# Side-chain swaps in a minibinder against a bacterial acetyltransferase family protein

Target, a bacterial acetyltransferase family protein: MWKLDIDQDTQLKLLELKDAEMLFALVDSCRPYLRQWLPWIDATQTVDNSRQFIEFGLQKFAANNGLEAGIWYKGQLAGVIGLHYIDRTNKKTSIGYWLAEPFQGYGLMTKACRALISYVFEQLQLNRVEIRVAVDNGKSRAIPERLGFVNEGVVREVEWLYDHFVDHIVYGMLAKEWA

Starting binder: MSEAEKLFEELKNQVFEFMSENKPEEARQLVEDFKKAVGNTDDEDIKDVVEELEPLLIILSYYYV

This is the structural model for those sequences.
Amino acid sequence: MWKLDIDQDTQLKLLELKDAEMLFALVDSCRPYLRQWLPWIDATQTVDNSRQFIEFGLQKFAANNGLEAGIWYKGQLAGVIGLHYIDRTNKKTSIGYWLAEPFQGYGLMTKACRALISYVFEQLQLNRVEIRVAVDNGKSRAIPERLGFVNEGVVREVEWLYDHFVDHIVYGMLAKEWA
Amino acid sequence: MSEAEKLFEELKNQVFEFMSENKPEEARQLVEDFKKAVGNTDDEDIKDVVEELEPLLIILSYYYV
Repeated sequence: MWKLDIDQDTQLKLLELKDAEMLFALVDSCRPYLRQWLPWIDATQTVDNSRQFIEFGLQKFAANNGLEAGIWYKGQLAGVIGLHYIDRTNKKTSIGYWLAEPFQGYGLMTKACRALISYVFEQLQLNRVEIRVAVDNGKSRAIPERLGFVNEGVVREVEWLYDHFVDHIVYGMLAKEWA
Repeated sequence: MSEAEKLFEELKNQVFEFMSENKPEEARQLVEDFKKAVGNTDDEDIKDVVEELEPLLIILSYYYV
């Protein structure tokens, strides 16, 4: 099974169908927190919704079109990080992530992103990684900024967030820039 | 597996394929075309298929930051 060992306490592991109940429970346990910036929280009402997401991730992985991994901290599922797609023609991908509220403050997402970006450049040999973040989502923006991504501009009103449009910043990193 | 379950699995897999290829507009169109084709059906199993597909599009399109 696909896995990246980050340190003694932290691993990225491909989400498996057996994780569906735990993933749903994690989302359900912090809905108000996650709902601030994630437009899919209200649509996630059953374990089957989370199972279908995992099934999609496994199908993407088998087709070499992306992956969805759990962030595991001290044996607990803390959040999700993944590759939305893999564009082999243009040698690029986009990373998405979220972390449940109790797992904030341990540097987990920065570690997870660093490990996945290194995998993308070193193993998949792609050229470009994108991270798109709502302009006002300071916590999520801090991750690509800390990792040295370039702010490539604003895409206006690109996402409907329950009752209003939000703008996204596109952050880009090139293989030649990654140390 | 029932005929409705087979239909849902087929449509779900087509949605998965479009989404995995970064073609969310095509996935949305697929679901909209299906909804138009079935219209105001009185088949409860077909209504369930429509109701299961719509949240799927949202979840797969936006599962991140």

All structures and outcomes described here were predicted computationally, and none was confirmed by experiment.

Design 1. The combination of F8I, E17V and E21P was likely a large setback from the starting binder. The original residues, all in helix 1, had grazed the target's Gln52, Gln59 and Asn65, respectively. The variant could not be placed reliably on the target, leaving no new contacts to compare. Proline may have disturbed the end of the helix, but its effect was not isolated.

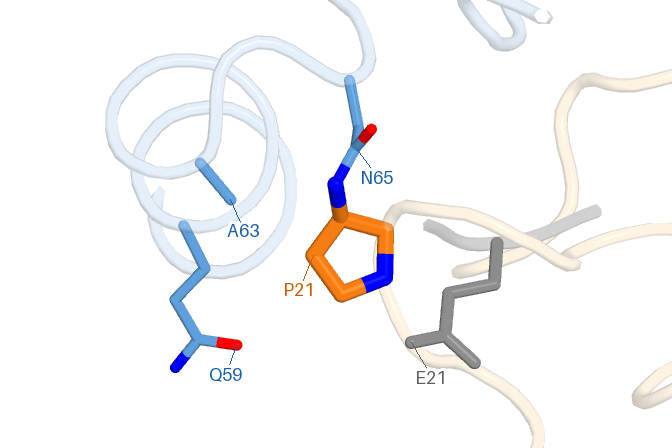
E21P near target Gln59, Ala63 and Asn65, with the old side chain gray, the new one orange and target residues blue. Here and below, any dashes link polar atoms that lie close in one sampled model; the text follows the consensus of the predictions, so the two can differ.

Design 2. The S20V variant was expected to bind more tightly than the incumbent, still the starting binder. In helix 1, Ser20 had rested against only the target's Lys60, whereas valine also reached Phe56, Gln59 and Asn65. Its branched, nonpolar side chain probably covered the aromatic ring and neighbouring side-chain carbons better than a small hydroxyl group could. Binder Phe8 also settled against target Gln52. S20V was carried forward.

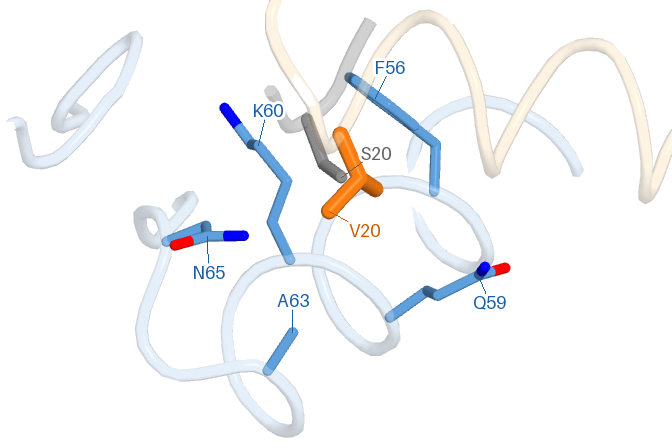
S20V among target Phe56, Gln59, Lys60 and Asn65.

Design 3. For F16S, P55D and I58M, predicted affinity declined from the incumbent's. Binder Phe16 had lain across target Glu55, Phe56 and Gln59, but serine only brushed Phe56, and the salt bridge from binder Lys12 to Glu55 disappeared. In helix 3, Asp55 kept proline's contact with target Ala43, while Met58 added target Pro39 to Trp40 and Ala43. Lost bulk at position 16 was thus a plausible, though unisolated, cause.

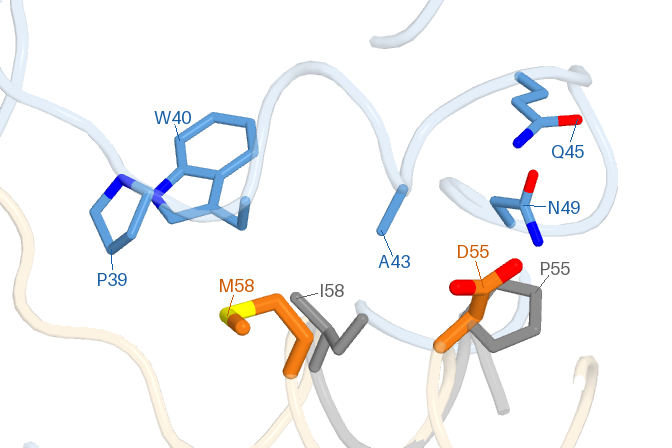
I58M and P55D beside target Pro39, Trp40 and Ala43.

Design 4. The binder bearing F8S was predicted to stick to the target worse than the incumbent. Serine lost the ring's contact with target Gln52. The binder's Lys12 salt bridge also went, as did contacts from Val20 to target Asn65 and from Leu60 to target Phe53. These distant losses suggested that Phe8 helped seat the whole binder.

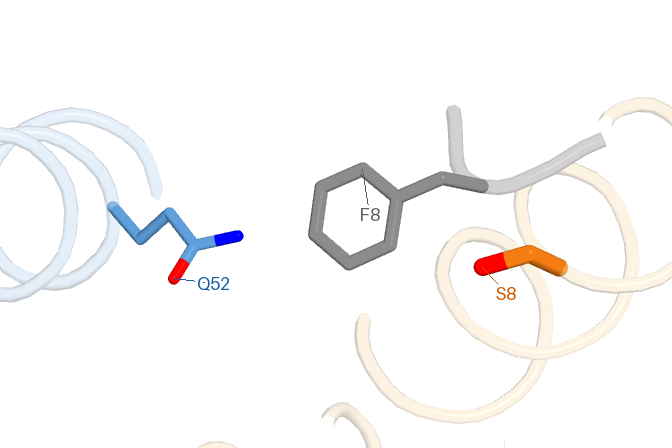
F8S beside target Gln52.

Design 5. Combining V20S, Y63W and Y64M was likely a setback. Ser20 made a backbone hydrogen bond to target Asn65 but surrendered valine's packing. At the end of helix 3, Tyr63 had met target Trp40, Phe53, Val80 and Trp98; the larger tryptophan lay against His84 instead. In the binder's tail, Met64 exchanged tyrosine's hydrogen bond to target Glu68 for a backbone one to Tyr97. The new bonds apparently did not repay the losses.

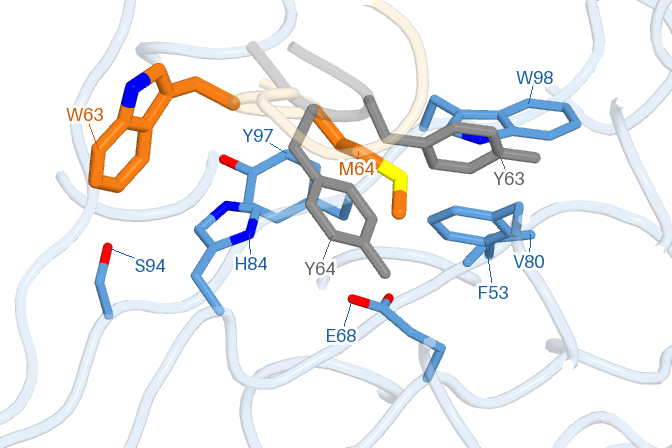
Y64M and Y63W with target Phe53, Glu68, His84, Tyr97 and Trp98.

Design 6. The variant with P55A, Y63F and V65Q was expected to bind more tightly than the incumbent. The binder shifted, placing Phe63 against target Phe53 and Glu68. Ala55 only grazed target Ala43, and the terminal residue traded packing on target Leu38 for a faint contact with Arg132. Binder Tyr62 gained packing against target Trp40, although hydrogen bonds to Trp40 and Glu68 were lost. The contacts did not clearly explain the gain; removing proline may have steadied helix 3. All three swaps were kept.

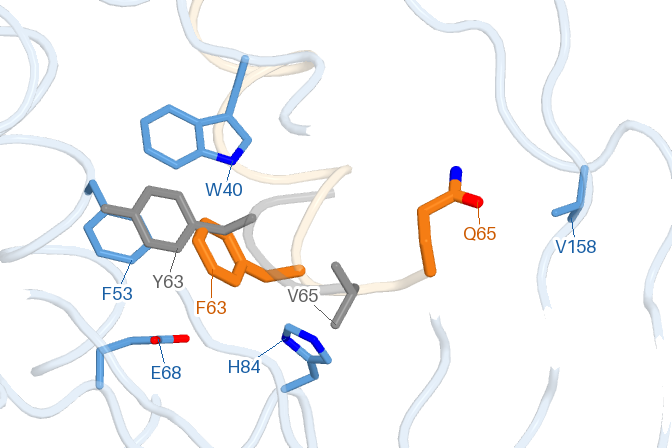
Y63F and V65Q with target Trp40, Phe53 and Glu68, the old binder overlaid on the new pose.

Design 7. With F8Q, L56Q, F63Y and Q65S, predicted affinity fell far below the incumbent's. Gln8 lost hold of target Gln52, which binder position 56 merely skimmed before and after. In a shifted pose, Tyr63 met target Pro39 and Glu159 instead of Phe53 and Glu68, and Ser65 hydrogen-bonded to target Ser140. Binder Ile59 also left Phe53, and the Lys12 salt bridge broke. Uncovering Phe53 and loosening helix 1 may both have contributed.

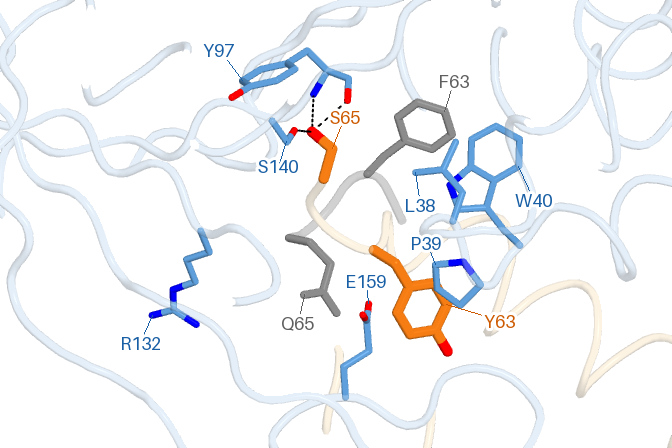
F63Y and Q65S with target Pro39, Ser140 and Glu159, the old binder overlaid on the new pose.

Design 8. The binder bearing A55Q, I58V and L60A was modelled as sticking far worse than the incumbent. Position 55 remained marginal, Val58 kept target Trp40 but lost Ala43, and Ala60 still met target Phe56. The binder moved, gaining some loop contacts but losing the Phe8 contact and Lys12 salt bridge. Shortening two hydrophobic side chains probably left helix 3 fitting less snugly.

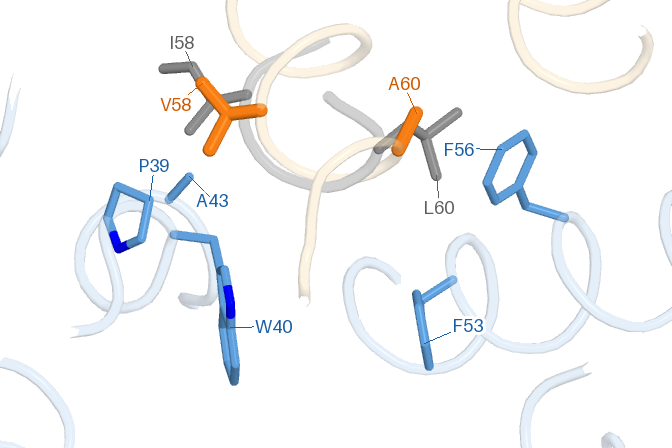
I58V and L60A facing target Trp40, Ala43, Phe53 and Phe56.

Design 9. F16I was likely a wash. Isoleucine covered the same target residues as phenylalanine, namely Glu55, Phe56 and Gln59, suggesting that a sizeable aliphatic group could stand in for the ring. Extra contacts from binder Lys12 and Tyr62 brought no evident benefit, and the incumbent stayed.

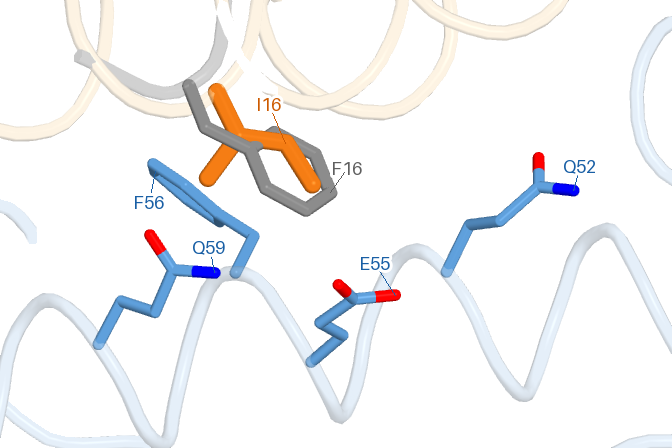
F16I against target Glu55, Phe56 and Gln59.

Design 10. The variant with F16I, F18L, E52Q and Y64M was expected to bind more tightly than the incumbent. Ile16 lay on target Phe56 and Gln59, position 18 stayed off the interface, and binder Gln52 newly brushed target Gln52. Position 64 moved its faint contacts from target Phe56 and Lys60 to His84 and Tyr85. Binder Lys12 gained packing on target Gln52 and Glu55, and Ile59 on target Thr44, while Ile58 left target Trp40. Since F16I alone had been neutral, the gain presumably required at least one of its companions. All four were carried forward.

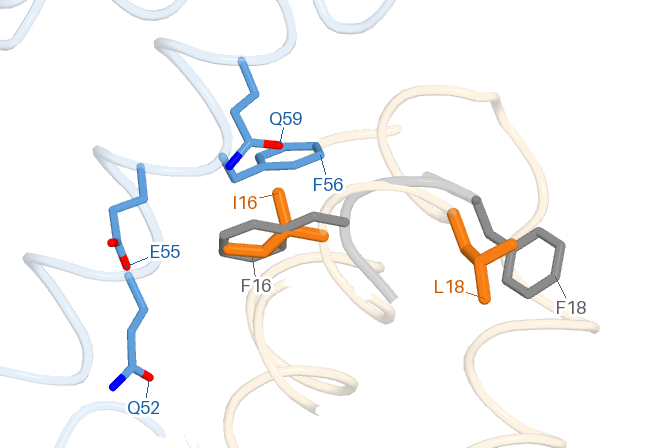
F16I and F18L with target Gln52, Glu55, Phe56 and Gln59.

Design 11. For K12Y, E44P and F63H, computed affinity declined from the incumbent's. Tyr12 preserved lysine's packing but replaced the salt bridge to target Glu55 with a hydrogen bond. The more polar His63 abandoned target Trp40 and Phe53 for His84. Position 44 made no lasting target contact in either form, though proline could have affected helix 3. Any of the three might have been responsible.

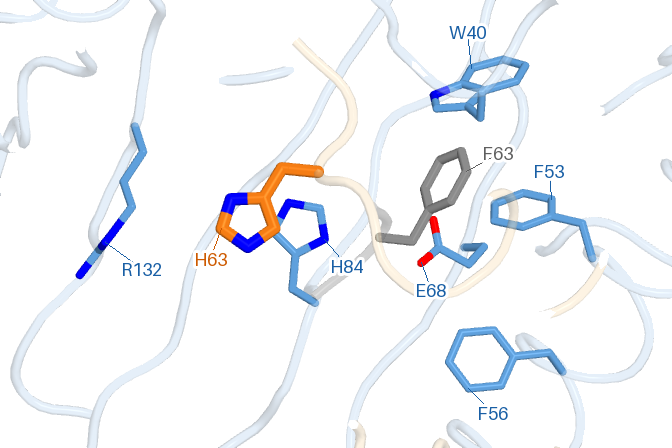
F63H among target Trp40, Phe53 and His84.

Design 12. The binder bearing V20S, L60F, F63Y and Q65V was predicted to hold the target less well than the incumbent. Ser20 retained valine's partners, Phe60 added target Gln52, and Tyr63 added target Val80, Trp98 and a backbone hydrogen bond to Trp40. Val65 replaced a backbone hydrogen bond to target Ser94 with glancing contacts. Binder Lys12, Ile59 and Tyr62 each lost some packing, but these mixed changes offered no clear explanation.

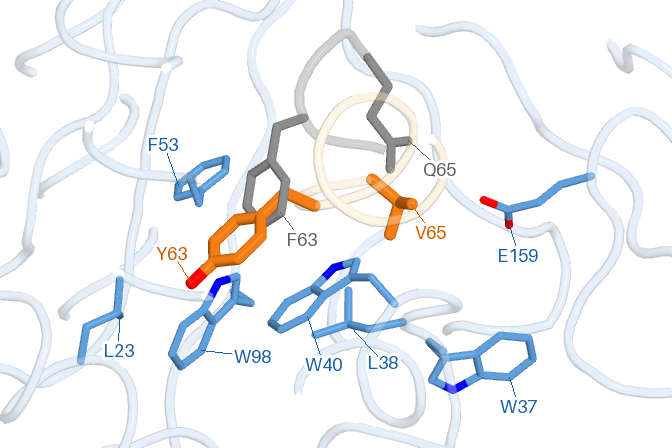
F63Y and Q65V with target Leu38, Trp40, Phe53 and Trp98, the old binder overlaid on the new pose.

Design 13. I16K was likely a large setback. Lysine gave up isoleucine's contacts with target Phe56 and Gln59 to form a hydrogen bond with Gln52 and a salt bridge with Glu55. Binder Lys12 switched from Glu55 to target Asp48, and Phe8 lost its packing. The new charge pairs apparently could not replace nonpolar cover over Phe56.

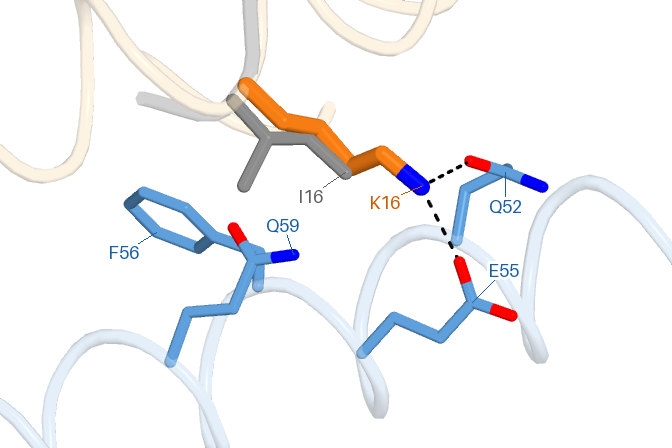
I16K with target Gln52, Glu55, Phe56 and Gln59.

Design 14. The E10T variant was expected to bind about as well as the incumbent. Neither side chain at this helix 1 position engaged the target steadily, which probably explained the indifference. The swap was not kept.

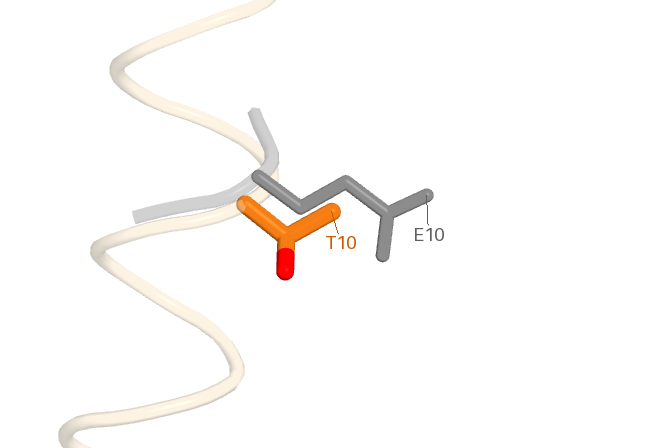
E10T, with no target residue near enough to draw.

Design 15. With F8Y, I16M and V20S, predicted affinity dropped far below the incumbent's. Tyr8 stayed on target Gln52 and added a hydrogen bond, while Met16 extended its reach to Gln52 and Glu55. Ser20 kept the backbone hydrogen bond to target Asn65 but lost Phe56, Gln59 and Lys60, and binder Lys12 and Ile59 lost some packing. Reversing the beneficial S20V probably contributed, though the other swaps could not be cleared.

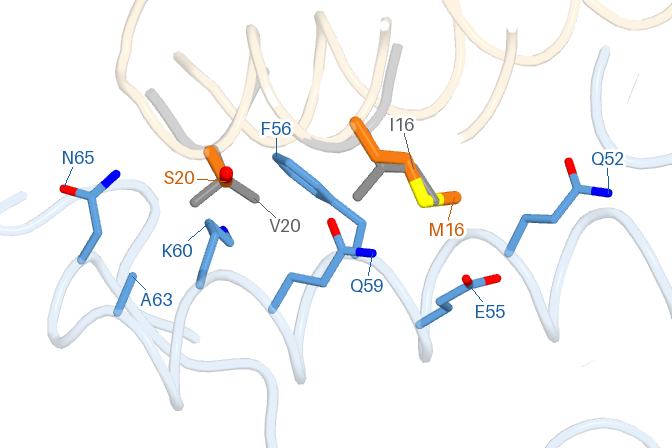
V20S and I16M along target Glu55, Phe56, Gln59, Lys60 and Asn65.

Design 16. The binder bearing Q14K was predicted to stick about as well as the incumbent. Like glutamine, lysine at this helix 1 site found no lasting partner on the target, so its charge presumably mattered little. The incumbent stayed.

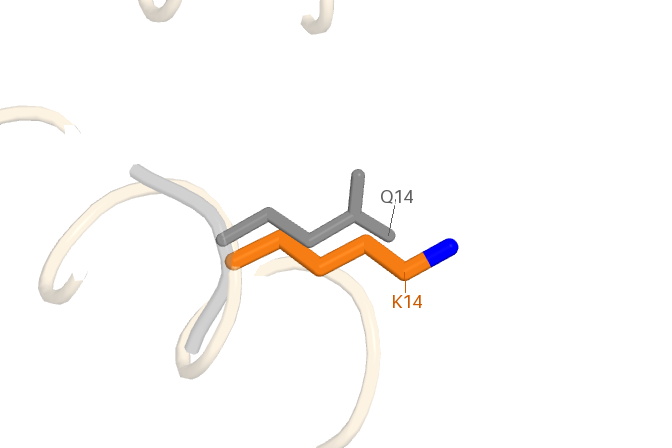
Q14K, with no target residue close enough to show.

Design 10 was the best overall, with a confidently modelled interface and far better predicted binding than the start. It carried F16I, F18L, S20V, E52Q, P55A, Y63F, Y64M and V65Q.

Final binder: MSEAEKLFEELKNQVIELMVENKPEEARQLVEDFKKAVGNTDDEDIKDVVEQLEALLIILSYFMQ

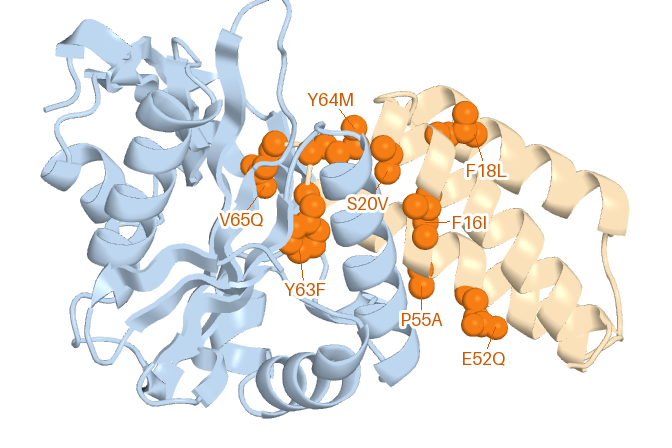
The final complex, with the target pale blue, the binder pale orange and side chains changed from the start as orange spheres.

The predictions favored nonpolar cover over the target's Trp40, Phe53 and Phe56. On binder helix 1, this meant isoleucine or phenylalanine at 16 and valine at 20, alongside Met19, with Phe8 against target Gln52 and a positive Lys12 paired with target Glu55. On helix 3, the large aliphatic Ile58, Ile59 and Leu60 spanned target Ala43, Phe53 and Phe56, while the aromatic Tyr62 and Phe63 met Trp40. Evidence for this helix came only from contacts and combined swaps.

The predictions disfavored serine at binder positions 8 and 20 and, strongly, lysine at 16. Less certainly, they disfavored smaller side chains at 58 and 60, and tryptophan, histidine or tyrosine at 63. Positions 10 and 14 tolerated the swaps tried, and added hydrogen bonds were generally a poor trade for hydrophobic packing.